# Reading a minibinder interface, substitution by substitution

The target is a Legionella protein annotated as containing a methylated-DNA-[protein]-cysteine S-methyltransferase DNA binding domain.

Target sequence: MKINSLAKPIVSVFTTPWGRLQVKYDEHFVYCAHFTQNAGIAVKHALTNLIHSELTAYIANPHHRFQLPLKPQGSPFLQKVLNALLVIPVGRTLTYGELALKIQSSPRAVGQACKRNPLALFIPCHRIVGKNDLGGYMGSPAALTYKAALLAHECK

Starting minibinder, 65 residues: MKEIIQELKKQIFGMFQIYHKLHEMEEKAGGKERREIQRMMRKVSRVSRALLDAFDEAEEIEANN

Folding the sequences together gives this model.
């Protein structure tokens, strides 16, 4: 059995109503996901059909809970923030301050961690908002249209 | 096939959770214990692939209906 052949993840691009989602994964884990303007295809692979099926289910029903083997890489603090995000129910939001209180941190630290979320959509950092505005998404002002669209989808 | 697809996804997700836990154990283990865990991970991965194959088949059947 060859360990090296299992260590090479692939990248696919999936079409959604909100934009193209680029996903990095191997046969065991999903590591990264982000919205992109770049063209691409869904590469034939062990998890590709499952990822497509899970996206299709969420598109059809915003309350669908993703059943994917997510493995976000990052610091223990990033992991703590991401785990807290996963608990926010569909159709609900928290402020950066509210999440910070739950994990005994600061709003600024939570905001930086959300900016570094490696698994957009699958780990719902779009459900964290500012007190008076949407806040950020994916570290880019241009990405706020994705956040707004996802929140609108989840309010149905 | 829709109900079967949902049950297959649930079983596949369970296998992913087992693999994830074994992976965490592997990272903390050394020597002989680590090699035993790696052997189990390969067996779990083989089961996952069989379930994914069944899932792919079920999806194809549903798409033709």
């Amino acid at each position: 059995m060859k360990i090296n052949s299992l260590a090479k993840p692939i990248v696919s691009v999936f079409t959604t109503p909100w934009g193209r989602l680029q996903v990095k994964y191997d046969e065991h884990f999903v590591y990264c996901a982000h919205f992109t303007q770049n063209a691409g295809i869904a590469v034939k692979h062990a998890l590709t059909n499952l990822i497509h099926s899970e996206l299709t289910a969420y598109i059809a029903n915003p309350h669908h809970r993703f059943q994917l083997p997510l493995k976000p890489q990052g610091s223990p603090f990033l992991q703590k923030v991401l785990n807290a995000l996963l608990v926010i129910p569909v159709g609900r939001t928290l402020t950066y301050g509210e999440l910070a209180l739950k994990i005994q941190s600061s709003p600024r630290a939570v905001g930086q961690a959300c900016k570094r979320n490696p698994l957009a959509l699958f780990i719902p950092c779009h459900r964290i908002v500012g007190k008076n505005d949407l806040g950020g998404y994916m570290g880019s002002p241009a990405a706020l249209t994705y956040k707004a669209a996802l929140l609108a989808h989840e309010c149905k | 096939m829709k109900e079967i697809i949902q049950e297959l996804k649930k079983q596949i997700f369970g296998m992913f959770q087992i693999y994830h836990k074994l992976h965490e154990m592997e990272e903390k283990a050394g020597g002989k214990e680590r090699r035993e865990i790696q052997r189990m991970m390969r067996k779990v991965s083989r089961v996952s692939r069989a379930l994914l194959d069944a899932f792919d088949e079920a999806e194809e059947i549903e798409a033709n209906n």

The site combines a target helix, carrying Leu47, Asn49, Leu50, Ser53 and Glu54, with loops carrying Glu27 to Phe29 and Gln67 to Pro69. The binder meets it with two helices, the first through positions 9 to 23 and the second through positions 49 to 59.

Every structure and binding verdict here is computed rather than measured. Each mutant is built from and compared with the parent sequence, meaning the best design so far. Substitutions are always in the binder.

## 1. Tyr19 and Arg42

Do tyrosine 19 to aspartate and arginine 42 to histidine strengthen, weaken or preserve binding?

Result: They weaken it greatly, by this estimate. No reliable binding arrangement emerges. Tyr19 hydrogen-bonds to target His28 and rests against His28 and Phe29, while Arg42 has no consistent contact. Losing the ring is the likelier cause, though neither substitution is tested alone.

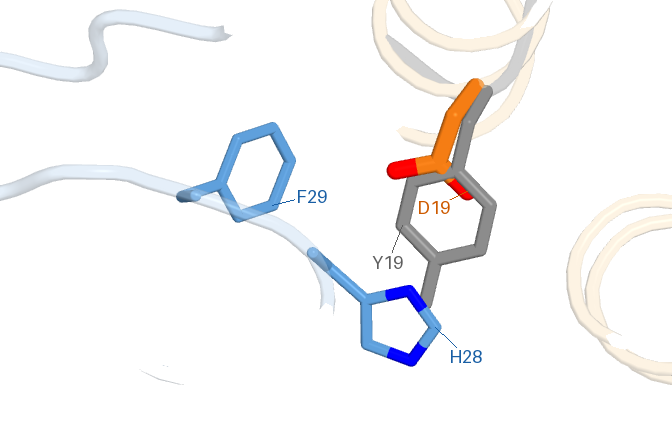
Tyrosine 19 to aspartate, overlaid on the parent's pose, with the old side chain gray, the new one orange and target His28 and Phe29 blue. Dashes in these pictures mark polar contacts in a single prediction; the text goes by what most predictions agree on, which may be fewer bonds.

## 2. Phe13, His23 and Ser48

Would phenylalanine 13 to tryptophan, histidine 23 to aspartate and serine 48 to lysine make a stronger or weaker candidate?

Result: Stronger, the prediction suggests, and this becomes the parent sequence. Trp13 keeps the packing against target Gln67 and Leu68. Asp23 still touches target Phe29 and adds a salt bridge to Lys71, while Lys48 hydrogen-bonds to target His28, where serine had no lasting contact. Binder Leu52 picks up target Ala46, and binder His20 loses Phe29. The new polar partnerships plausibly help, but credit cannot be divided.

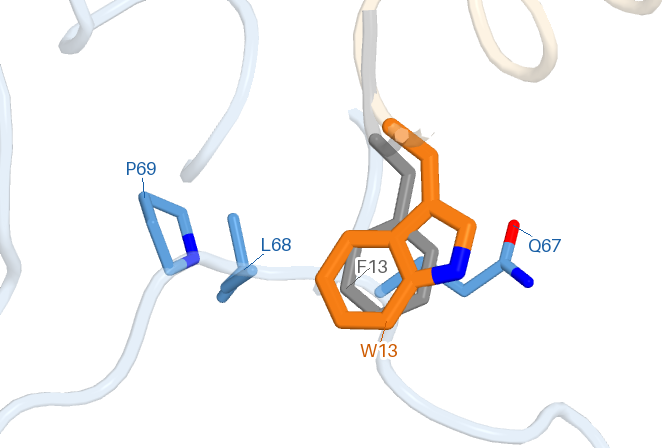
Phenylalanine 13 to tryptophan, beside target Gln67, Leu68 and Pro69.

## 3. Glu59

Assume glutamate 59 to glycine is introduced. Is binding predicted to drop?

Result: No, it is predicted to rise, and Gly59 is carried forward. In the parent, Glu59 only grazes target Ser53. Glycine makes no regular contact, while binder His20 regains target Phe29. Glycine usually destabilizes helices, and these contacts do not clearly explain the gain.

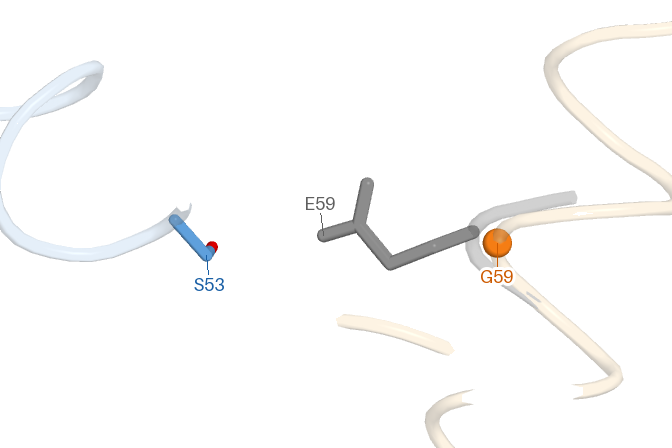
Glutamate 59 to glycine, near target Ser53.

## 4. Trp13, His20 and Phe55

Should tryptophan 13 to arginine, histidine 20 to tyrosine and phenylalanine 55 to methionine count as a gain-of-binding mutant?

Result: No, predicted binding falls steeply. Arg13 touches and hydrogen-bonds to target Gln67 but gives up Leu68. Tyr20 keeps target Phe29, and Met55 keeps target Leu50 but drops Asn49. Binder Lys9 also loses Leu50. Thinner packing may outweigh the added hydrogen bond.

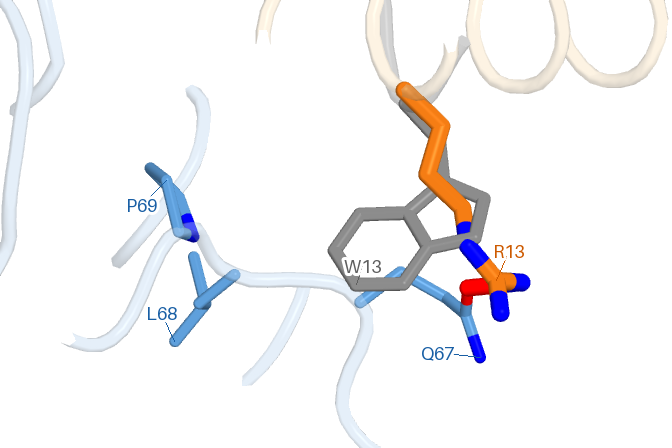
Tryptophan 13 to arginine, beside target Gln67, Leu68 and Pro69.

## 5. Phe16, Lys48 and Leu52

With phenylalanine 16 to arginine, lysine 48 to phenylalanine and leucine 52 to lysine, is the mutant stronger or weaker than the parent sequence?

Result: Much weaker in the model, which finds no dependable pose. Phe16 covers target Leu47, Leu50 and Pro69, and Leu52 also meets Leu47, so charges on this greasy patch are probably costly. Phenylalanine also cannot make Lys48's hydrogen bonds to target His28 and the Glu27 backbone.

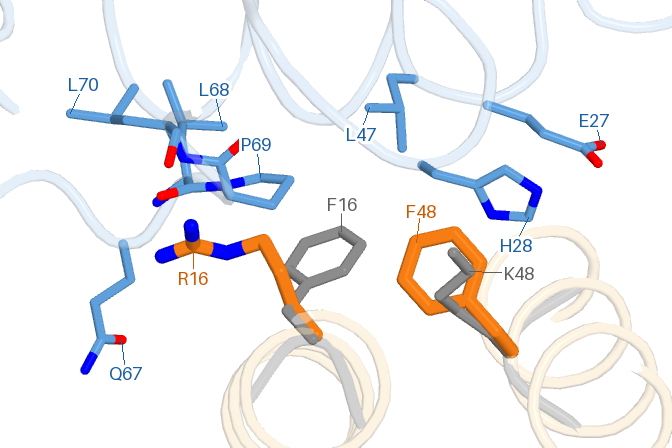
Phenylalanine 16 to arginine and lysine 48 to phenylalanine, overlaid on the parent's pose near target Glu27, His28, Leu47 and Pro69.

## 6. Tyr19 and His20

Do tyrosine 19 to threonine and histidine 20 to tryptophan tend to improve or spoil binding?

Result: They are predicted to spoil it badly, leaving the pose uncertain. Both original residues lean on target Phe29. Threonine is probably too short to replace tyrosine's hydrogen bond to target His28, and tryptophan may crowd the loop.

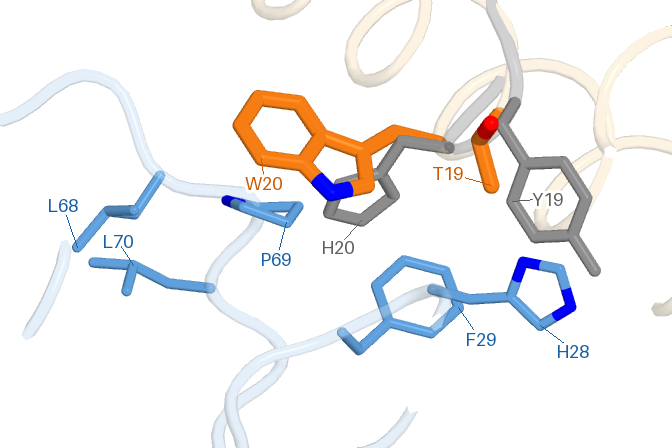
Histidine 20 to tryptophan and tyrosine 19 to threonine, overlaid on the parent's pose near target His28, Phe29 and Pro69.

## 7. Lys9, Tyr19 and Lys48

What is the best estimate for lysine 9 to alanine, tyrosine 19 to arginine and lysine 48 to leucine?

Result: Far weaker binding, by this estimate, with no trustworthy placement. Lys9 lies against target Leu50, hydrogen-bonds to Ser53 and forms a salt bridge with Glu54, polar links that alanine cannot make. Both hydrogen-bond partners of target His28 are replaced too, so blame cannot be assigned.

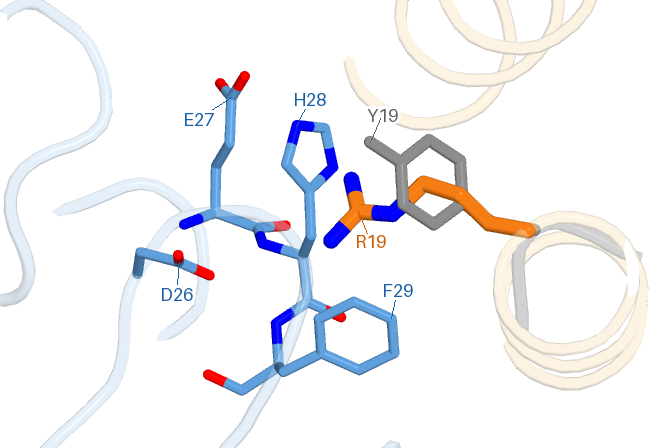
Tyrosine 19 to arginine, overlaid on the parent's pose near target Glu27, His28 and Phe29.

## 8. Lys9

Would lysine 9 to phenylalanine make a stronger or weaker candidate?

Result: Much weaker, it seems from the prediction. This substitution alone leaves the binding arrangement unresolved. A ring could cover target Leu50 but offers neither a hydrogen bond to Ser53 nor a charge for Glu54. Lysine probably suits this border because it combines a greasy stem with a charged tip.

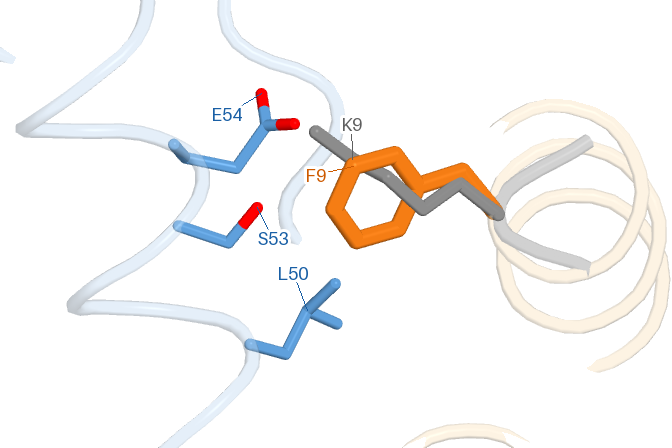
Lysine 9 to phenylalanine, overlaid on the parent's pose near target Leu50, Ser53 and Glu54.

## 9. His20

Assume histidine 20 to phenylalanine is introduced. Is binding predicted to drop?

Result: Yes, it is predicted to drop sharply, and no convincing pose remains. His20's only noted contact is with target Phe29, which does not explain so large a loss. Its smaller, polar ring may fit here better than bulkier aromatics.

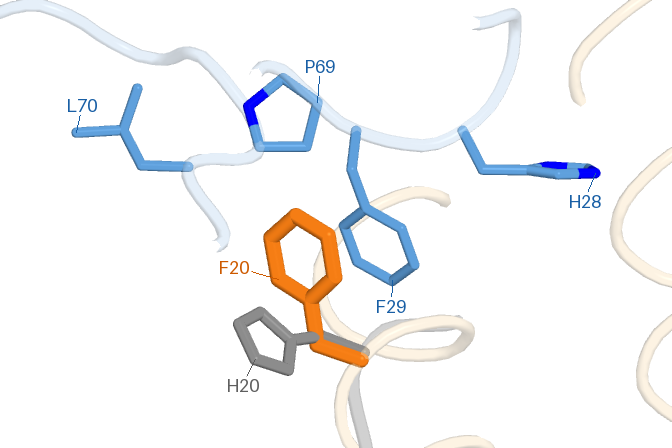
Histidine 20 to phenylalanine, overlaid on the parent's pose near target His28, Phe29 and Pro69.

## 10. Trp13, His20 and Leu52

Do tryptophan 13 to leucine, histidine 20 to phenylalanine and leucine 52 to phenylalanine add up to a gain of binding?

Result: No, the model shows a heavy loss and cannot place the binder with confidence. Leucine offers target Gln67 and Leu68 less surface than tryptophan, and Phe52 adds bulk near target Leu47. However, Phe20 is damaging by itself, so we learn little about the other two.

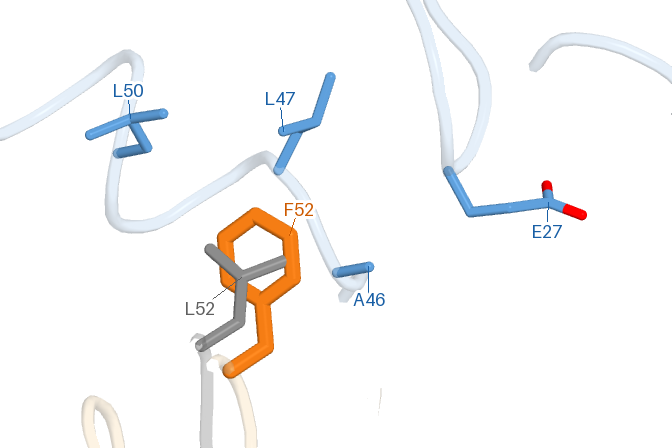
Leucine 52 to phenylalanine, near target Ala46, Leu47 and Leu50.

## 11. Asp23

Is the aspartate 23 to leucine mutant stronger or weaker than the parent sequence?

Result: Far weaker, as modelled. Leucine keeps target Phe29 but loses the salt bridge to Lys71. The binder shifts, breaking a second salt bridge from its own Glu27 to Lys71, along with the hydrogen bond from its Tyr19 to target His28. The negative charge appears to hold this end in register.

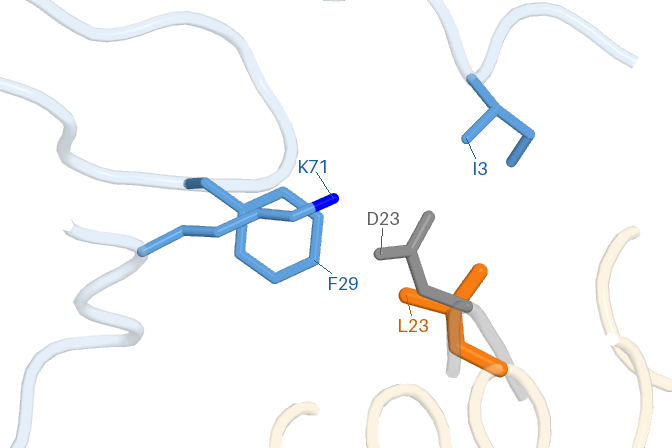
Aspartate 23 to leucine, beside target Phe29 and Lys71.

## 12. Arg49 and Phe55

Do arginine 49 to lysine and phenylalanine 55 to histidine tend to improve or spoil binding?

Result: They are expected to spoil it severely. Despite keeping the charge, the shorter Lys49 loses the salt bridge to target Glu27. His55 retains target Leu50 but not Asn49, the pose moves, and binder Lys9 slips off Leu50. Either substitution could be responsible.

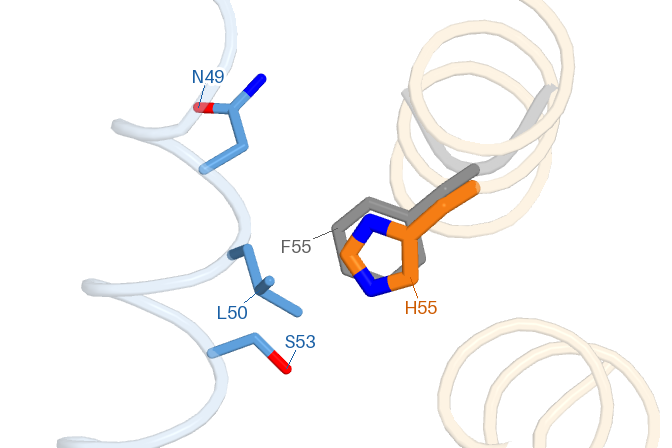
Phenylalanine 55 to histidine, beside target Asn49, Leu50 and Ser53.

## 13. Phe16, Tyr19 and Glu27

Do phenylalanine 16 to glutamine, tyrosine 19 to tryptophan and glutamate 27 to methionine strengthen, weaken or preserve binding?

Result: They weaken it drastically, by this estimate. The binder adopts a different pose. Gln16 leaves target Leu47, Leu50 and Pro69 for Asn83, and Trp19 touches target Phe29 and Lys71 but abandons His28. Met27 loses the salt bridge to Lys71. Together, these losses probably unseat the original arrangement.

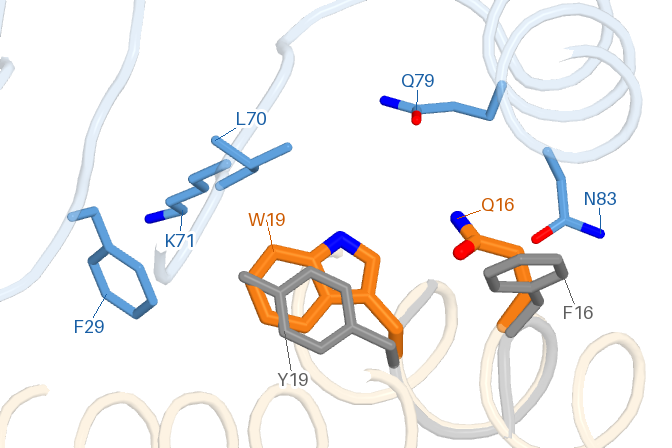
Tyrosine 19 to tryptophan and phenylalanine 16 to glutamine, with the old binder overlaid on the new pose near target Phe29, Lys71 and Asn83.

## 14. Lys9 and Arg49

Would lysine 9 to serine with arginine 49 to lysine make a stronger or weaker candidate?

Result: Far weaker, the prediction suggests, with no settled pose. Serine lacks the reach and charge to pair with target Glu54, and Lys49 has already missed target Glu27 in mutant 12. Both salt bridges may therefore be gone.

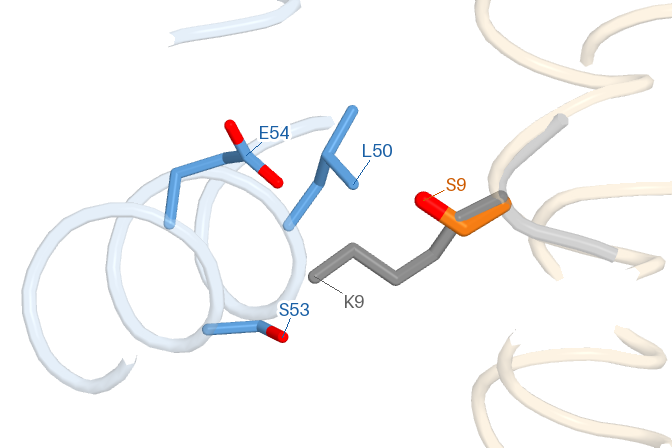
Lysine 9 to serine, overlaid on the parent's pose near target Leu50, Ser53 and Glu54.

## 15. Met15 and Phe16

Assume methionine 15 to leucine and phenylalanine 16 to methionine are introduced. Is binding predicted to drop?

Result: No, it is predicted to rise, making this the new parent sequence. Position 15 has no consistent target contact either way. Met16 keeps target Leu50 and Pro69 but releases Leu47. Flexible methionine may fit the hydrophobic patch more comfortably, or leucine may support the helix; the contacts cannot say which.

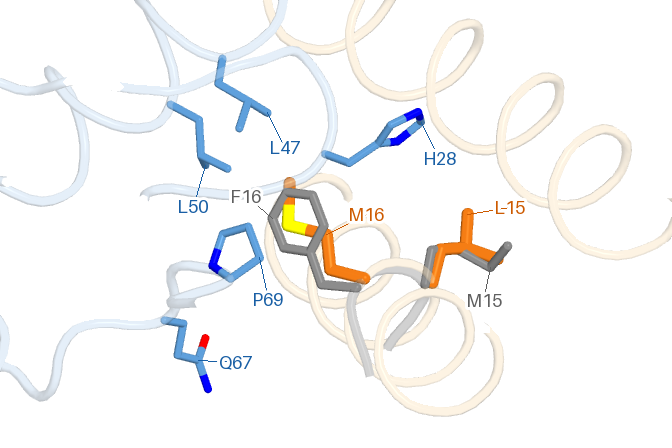
Phenylalanine 16 to methionine and methionine 15 to leucine, near target Leu47, Leu50 and Pro69.

## 16. Phe55

Should phenylalanine 55 to tyrosine count as a gain-of-binding mutant?

Result: No, it loses a great deal of predicted binding. Tyr55 keeps target Asn49 and Leu50 and adds a hydrogen bond to Ser53, while binder Asp56 stops packing against Asn49. The hydroxyl may disturb the local fit, although these small differences hardly explain the size of the drop.

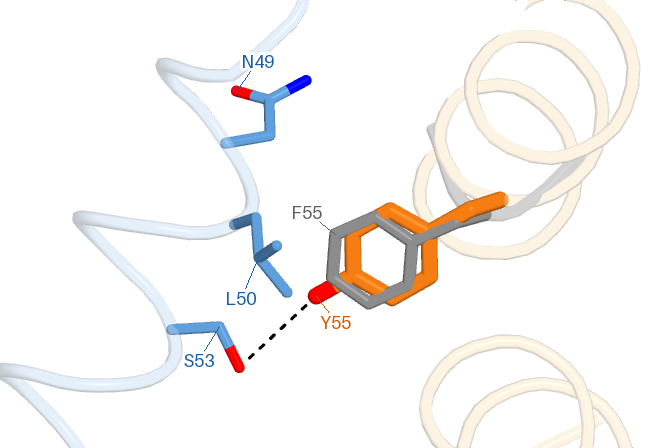
Phenylalanine 55 to tyrosine, beside target Asn49, Leu50 and Ser53.

## What this target wants

The best design is mutant 15, carrying Trp13, Leu15, Met16, Asp23, Lys48 and Gly59. It has a confidently modelled interface and is predicted to bind far better than the starting design.

Its sequence: MKEIIQELKKQIWGLMQIYHKLDEMEEKAGGKERREIQRMMRKVSRVKRALLDAFDEAGEIEANN

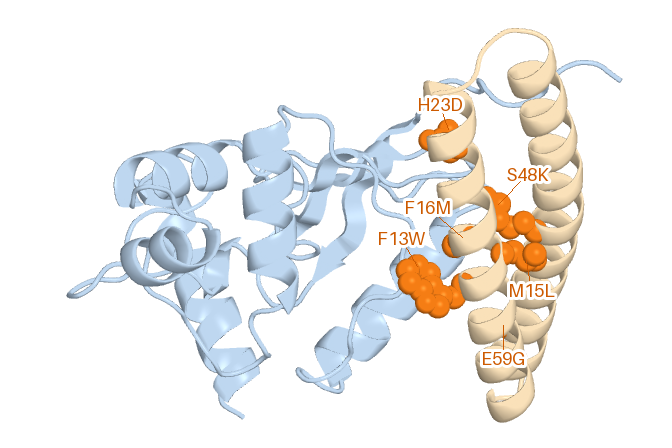
The final complex, with the target pale blue, the binder pale orange and side chains that differ from the start as orange spheres.

The predictions favor a hydrophobic center. Binder Trp13 covers target Gln67 and Leu68, Met16 meets Leu50 and Pro69, Leu52 meets Leu47, and Phe55 covers Asn49 and Leu50. Binder Tyr19 and His20 rest on target Phe29.

Around that center, they favor matched polar groups. Binder Lys9 pairs with target Ser53 and Glu54, Arg49 with target Glu27, and Asp56 with target Asn49. Binder Asp23 and Glu27 share target Lys71, while binder Tyr19 and Lys48 hydrogen-bond to target His28.

The clearest things to avoid, each predicted to be costly alone, are phenylalanine at 9 or 20, leucine at 23 and tyrosine at 55. Replacing Tyr19, shortening Arg49 or putting polar residues at 16 and 52 also looks unfavorable, though only combinations test these. In these predictions, a side chain that suits its neighbors counts for more than added bulk or one extra hydrogen bond.